The target is archaeal translation initiation factor 5A, a small protein that assists the ribosome in protein synthesis. The site in question is a patch of β-strands and neighboring loops, with hydrophobic side chains lying among charged ones.

Target sequence: MWEMKEIRELKVGRYVNIDESPCKIVSISTSKPGKHGSAKASIDAVDIFTGSKKSINAPVSTKVQVPQIDRRKGQVLSIRDNEVQIMDLETFETFSMAINEDHESPLVEGGETMYIVAMGKSKLL

The starting binder is a 67-residue miniprotein with two helices joined by a loop.

Starting sequence: PQQYQEILENYLYLQYLLQQLFQEYENQGGQGQQLFQLLMQILEELEELEEQQEKLEKEEKEKEQHQ

Folding the sequences together gives this model.
């Protein structure tokens, strides 16, 4: 579900777990406060599920969790008020998912949609 | 060299947009759904441009080693 990497390995646009939730990195800045210390990094990121800003301030050698991001295709089987039933096109498993308002793909019964799975959470893309 | 220039110009433009949109997103308390979508799109485009740049730099280094 995740792997450990040092902060120095991270880039803007990559993912990092903060408070066990996947966040997409918006900015990274580094500074070296003293001649003998490791460079310090300041990371700002946005939680991809909640939209909250989260931050890390730590030496660049600090290990952090990098989540596995799984992009999947599914067939829309049914649409209800705030819920969609999907069959994953690789595993053929069916399940229901809440409809997040920020999805870009149109939802049409019988059509395909893209969704993301990370850290046990799912959302429509 | 023209490919590098185009990648650099796109990267700087997207960095500028990212900074502006992220500031606006913070000013709205991180609640703008449309701003969230735009932020995620720009971050993905920046990552793609970085991958293109790395690929071109790798190809250029391999070319120099074989001259």
């Amino acid at each position: 579900m995740w792997e450990m990497k040092e902060i120095r390995e991270l880039k803007v646009g990559r993912y990092v777990n903060i408070d066990e939730s996947p966040c997409k990195i918006v900015s990274i800045s580094t500074s070296k406060p003293g001649k003998h210390g490791s460079a310090k990094a300041s990371i700002d990121a946005v939680d991809i599920f909640t939209g909250s800003k989260k931050s890390i301030n730590a030496p660049v050698s600090t290990k952090v969790q990098v989540p596995q991001i799984d992009r999947r295709k599914g067939q829309v089987l049914s649409i209800r008020d705030n819920e969609v039933q999907i069959m994953d096109l690789e595993t053929f498993e069916t399940f229901s998912m809440a409809i997040n308002e920020d999805h870009e793909s149109p939802l049409v019964e019988g059509g395909e949609t893209m969704y993301i799975v990370a850290m046990g959470k799912s959302k429509l893309l | 060299p023209q490919q590098y220039q185009e990648i650099l110009e796109n990267y700087l433009y997207l960095q500028y947009l990212l900074q502006q949109l992220f500031q606006e997103y913070e000013n709205q308390g991180g609640q703008g759904q449309q701003l969230f979508q735009l932020l995620m799109q720009i971050l993905e485009e920046l990552e793609e441009l970085e991958e293109q740049q790395e690929k071109l730099e790798k190809e250029e280094k391999e070319k120099e080693q074989h001259q």

All structures here are generated by a model, and their effects on binding are predicted rather than measured. The starting design cannot be placed on the target with confidence and serves as the initial lead. Edits always refer to binder residues.

## Candidate 1: G30

G30->L likely disfavors complex formation. It replaces a flexible glycine in the binder's loop with a bulky leucine, which may restrict the turn. Neither version docks reliably, so no contact explains the result.

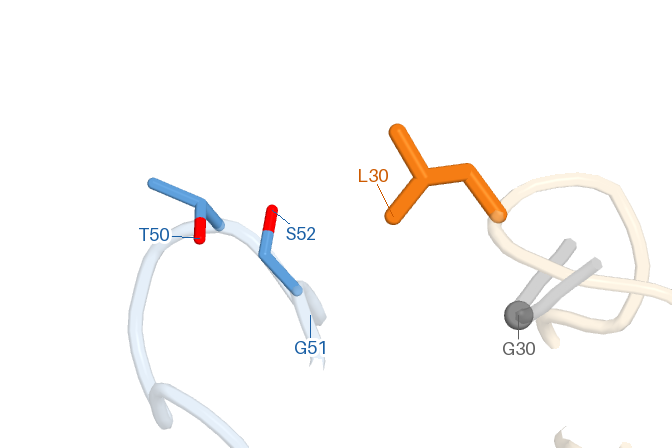
G30->L near target T50, G51 and S52, with the old binder laid onto the new pose, the old side chain gray, the new one orange and target residues blue. Only one of the repeated predictions is pictured each time, with dashes for its possible hydrogen bonds; only those that persist from model to model count as bonds in the text.

## Candidate 2: E26 and E47

If E26->L/E47->K is made, binding to the target is likely to be poorer. Each helix loses a negative charge, and helix 2 gains a positive one. The binder's placement remains uncertain, and the two effects cannot be separated.

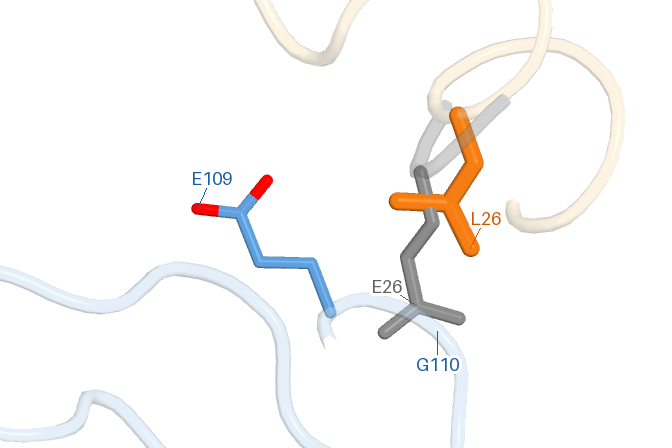
E26->L near target E109 and G110, with the old binder laid onto the new pose.

## Candidate 3: Q33

Q33->V likely makes a tighter binder than the current lead. A defined complex now emerges, with V33 in helix 2 resting against target loop residues E101 and D102. A compact nonpolar side chain may fit here more readily than a long, flexible glutamine. This candidate becomes the current lead.

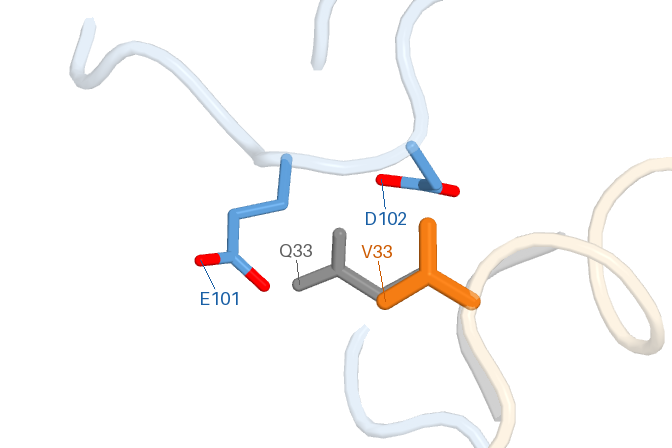
Q33->V beside target E101 and D102.

## Candidate 4: Y25 and M40

If Y25->F/M40->E is tested, it should come out far behind the current lead. In the lead, Y25 of helix 1 touches target V46 and hydrogen-bonds to the backbone of target G51, while M40 of helix 2 lies against target K24 and V46. The edits remove the tyrosine hydroxyl and put a charge beside a hydrophobic surface. Either could explain why the binder no longer docks reliably.

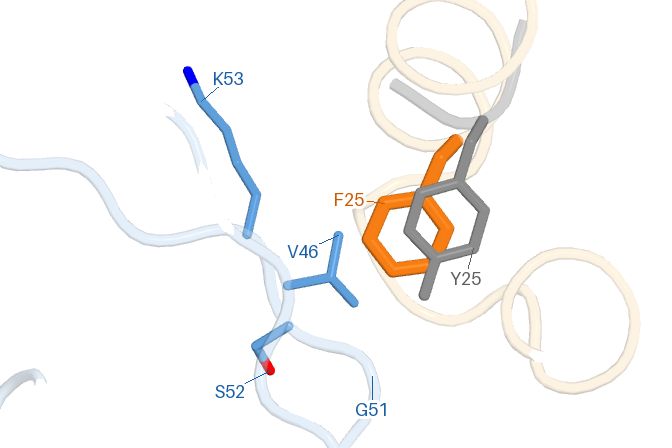
Y25->F with target V46, G51, S52 and K53.

## Candidate 5: E26 and V33

E26->R/V33->A likely disfavors complex formation strongly, and the model loses its defined binding mode. E26 in helix 1 of the lead forms a salt bridge with target K53, which arginine would be expected to repel. Alanine also offers less surface than valine to target E101 and D102. The blame could lie with either edit or both.

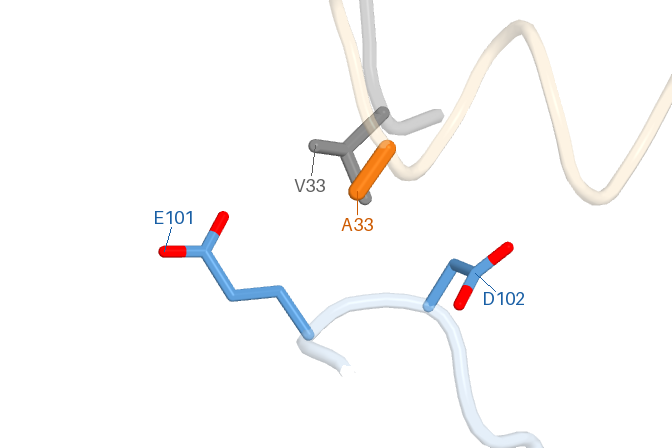
V33->A beside target E101 and D102.

## Candidate 6: Q37 and L43

If Q37->R/L43->G is made, binding is likely to be better. In helix 2, R37 retains the glutamine's hydrogen bonds to the backbone of target D102 and H103, adds one to that of E101, and reaches E104. A positive side chain plausibly suits this acidic loop.

L43 lies against target G13, K24 and V26, whereas glycine only grazes G13 and K24. Removing its bulk may let the helix settle closer, since binder M40 now meets target I48 and binder L46 meets target V12 and G13. Both edits enter the current lead, their separate contributions unknown.

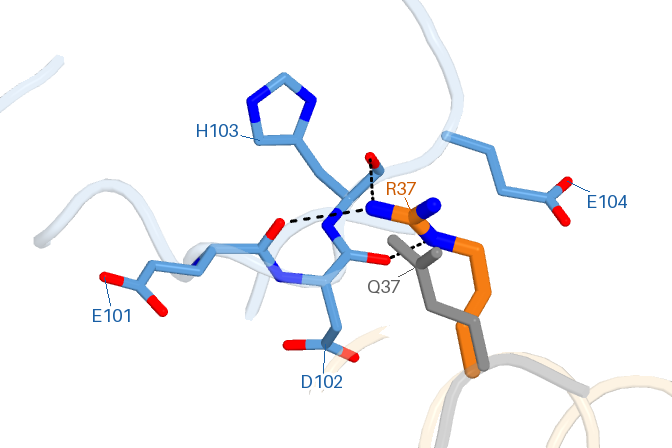
Q37->R with target E101, D102, H103 and E104.

## Candidate 7: E44

E44->T likely makes the binder neither tighter nor looser. E44 in helix 2 only brushes target K24 and R71, and threonine makes similarly faint contact with these and with target Y15. Binder L46 slips off target G13. Little seems to depend on position 44 at this stage, and the current lead keeps its glutamate.

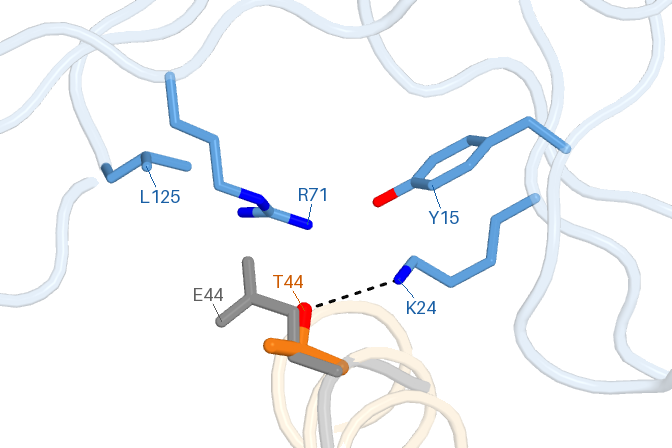
E44->T with target Y15, K24, R71 and L125.

## Candidate 8: Q41 and E47

If Q41->R/E47->K is tested, it should fall far behind the current lead. Along helix 2 of the lead, Q41 hydrogen-bonds to target E104, and E47 touches target R14 and forms a salt bridge with target R71. The candidate has no dependable placement. Repulsion between K47 and these arginines is a plausible cause, although this edit is never tested alone.

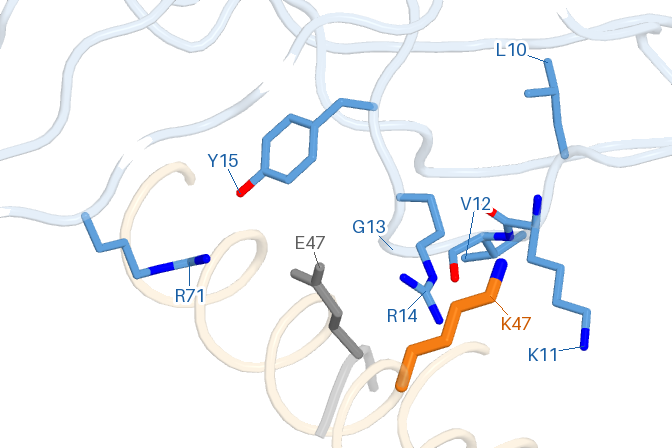
E47->K near target R14, Y15 and R71, with the variant laid onto the earlier design's pose.

## Candidate 9: R37

R37->F likely disfavors complex formation by a wide margin, leaving no well-defined complex. A phenyl ring has no positive charge and cannot reproduce arginine's hydrogen bonds to the backbone of target E101, D102 and H103. Since both glutamine and arginine bond to this loop, the position probably calls for a hydrogen-bond donor.

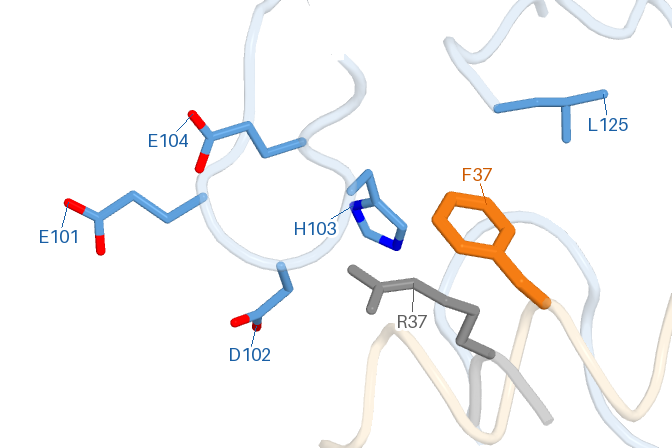
R37->F with target E101, D102, H103 and E104.

## Candidate 10: E47

If E47->D is made, binding is likely to improve. Aspartate keeps the negative charge on a side chain one carbon shorter, and its salt bridge goes to target R14 instead of R71. Farther along helix 2, E54 gains a salt bridge with target K11, while L46 loses touch with target G13. The shorter reach may align the helix better with this basic patch. D47 joins the current lead.

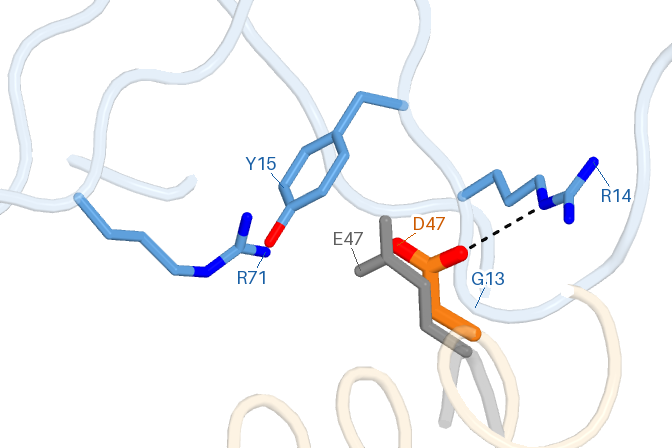
E47->D with target G13, R14, Y15 and R71.

## Candidate 11: F22

F22->H likely makes a much looser binder, whose position on the target becomes uncertain. F22 extends from helix 1 to cover target V26 and V46, also touching target D44 and K53. Histidine is smaller and more polar, so it probably covers this hydrophobic surface poorly.

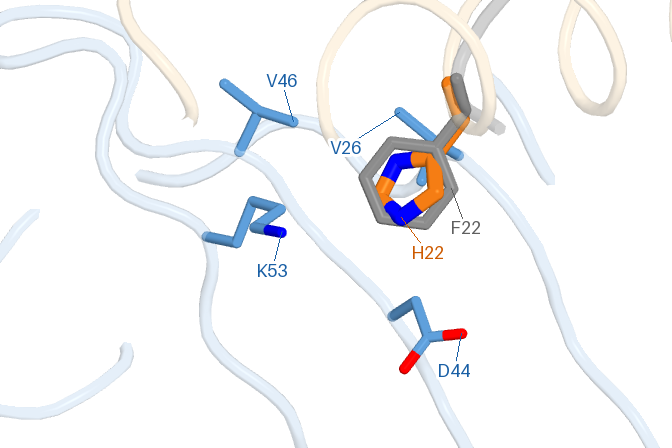
F22->H with target V26, D44, V46 and K53.

## Candidate 12: G32 and E50

If G32->S/E50->L is tested, it should come out ahead of the current lead. Loop position 32 makes no lasting target contact with either residue. In helix 2, L50 gives up the glutamate's salt bridge with target R14 but still lies against target K11 and R14, whose long aliphatic stems can accommodate a leucine.

Binder Y11 gains a hydrogen bond to the backbone of target V12, and the backbone of binder G43 gains one to target K24. Binder L46 moves from target V12 to G13, and binder E54 loses its bridge to target K11. The benefit may come from this overall reseating and cannot be assigned to either edit. Both are carried forward.

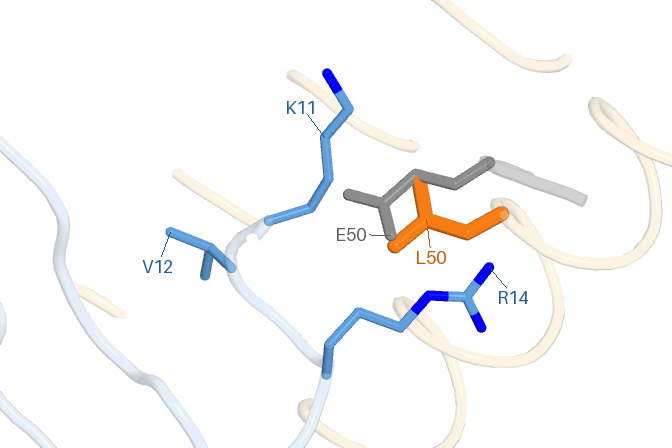
E50->L with target K11, V12 and R14.

## Candidate 13: Y11 and F36

Y11->H/F36->Y likely disfavors complex formation sharply. In helix 2, Y36 preserves the phenylalanine's contacts with target V46, I48, G51 and D102, and adds hydrogen bonds to target K123 and the I48 backbone. In helix 1, however, H11 loses the tyrosine's bond to target V12 and finds no steady partner. The bond from binder G43 to target K24 also disappears, though binder L46 regains target V12. The losses may outweigh the gains, or the added hydroxyl may be costly to bury.

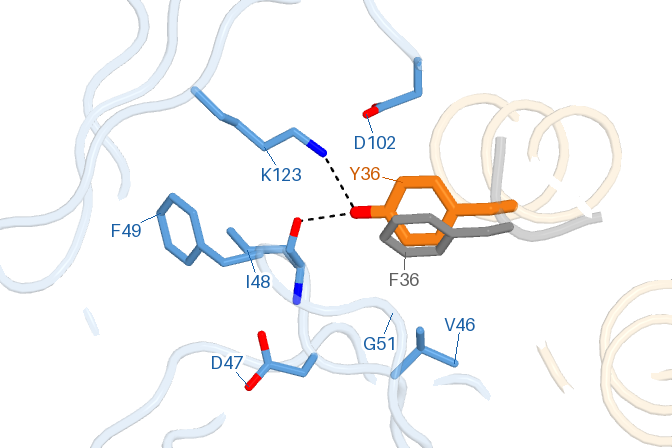
F36->Y with target V46, I48, G51, D102 and K123.

## Candidate 14: E54

If E54->D is made, binding is likely to be comparable. Either acid at this helix 2 position forms a salt bridge with target R14, suggesting that side-chain length matters little here. The current lead retains E54.

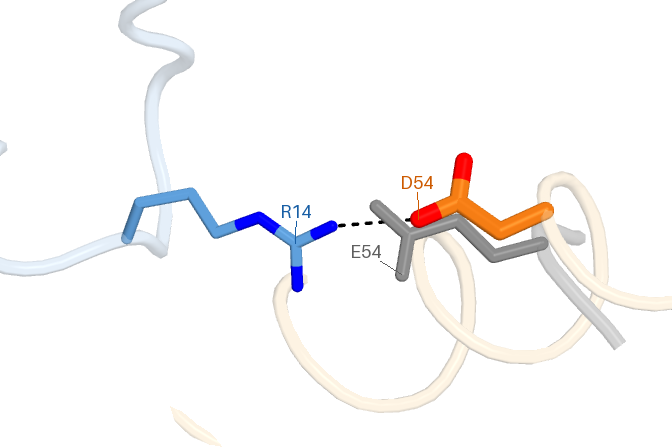
E54->D beside target R14.

## Candidate 15: F22 and G43

F22->L/G43->E likely makes a far looser binder than the current lead, and the modelled binding mode changes. L22 abandons target D44, V46 and K53, lying instead against target V12, G13, K24 and V26. E43 replaces glycine's backbone hydrogen bond to target K24 with a salt bridge. Losing the aromatic ring, crowding position 43, or both may displace the binder.

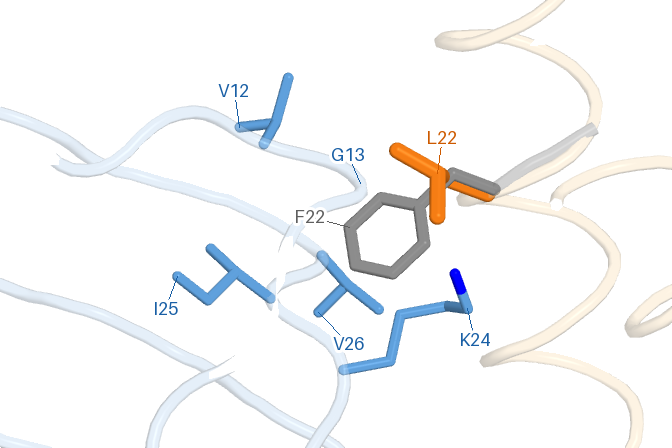
F22->L with target V12, G13, K24 and V26, with the old binder laid onto the new pose.

## Candidate 16: L39

If L39->W is tested, it should come out behind the current lead. L39 in helix 2 scarcely reaches target V46, whereas tryptophan presses against target K24, V26, V46 and I48. New contacts also form from binder L18, Q19 and R37 to target K24, the V26 backbone and H103, respectively. Yet binder F22 loses target V26 and D44, and binder Y25 loses its hydrogen bond to target G51. The large ring seems to gain its place at the expense of existing contacts.

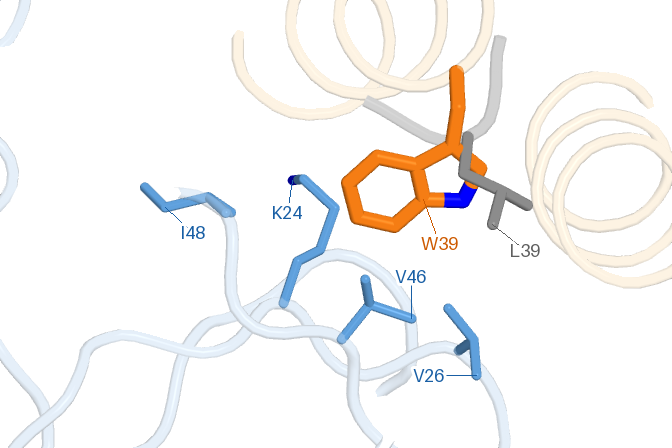
L39->W with target K24, V26, V46 and I48.

## What the target wants

The best design overall is candidate 12, carrying G32->S/Q33->V/Q37->R/L43->G/E47->D/E50->L. It is predicted to bind far better than the starting design, through a confidently modelled interface.

Final sequence: PQQYQEILENYLYLQYLLQQLFQEYENQGGQSVQLFRLLMQIGEELDELLEQQEKLEKEEKEKEQHQ

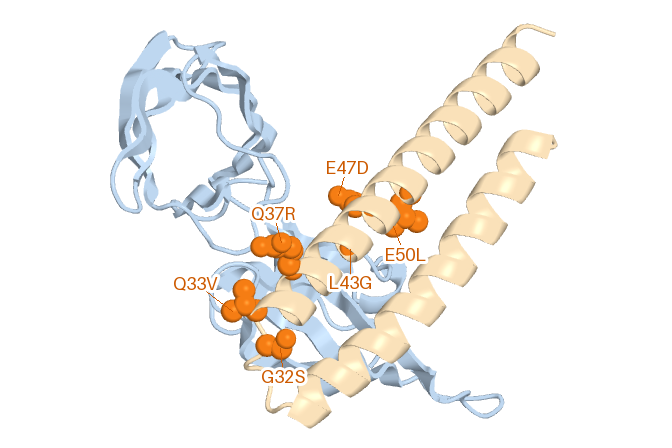
The final complex, with the target pale blue, the binder pale orange and side chains that differ from the start as orange spheres.

The predictions favor a hydrophobic center, with binder L18, F22, F36 and M40 covering target V26, V46 and I48. At its edges, binder Y11 and Y25 hydrogen-bond to the backbone of target V12 and G51. The target's acidic E101–E104 loop suits valine at binder position 33 and a hydrogen-bond donor such as arginine at 37. Glycine at 43 appears to allow a close approach to target K24, with binder L46 and L50 resting on the target's K11–R14 stretch.

The target's basic residues are best met by acids. In the final model, binder E26 pairs with target K53, E44 with K24 and R71, D47 with R14 and R71, and E51 and E54 with R14. Aspartate is preferred to glutamate at 47, while either serves at 54.

The predictions argue against histidine at 22, phenylalanine at 37 and tryptophan at 39. On the weaker evidence of paired edits, they also discourage positive charges at 26 and 47, acids at 40 and 43, and replacing the tyrosines at 11 and 25.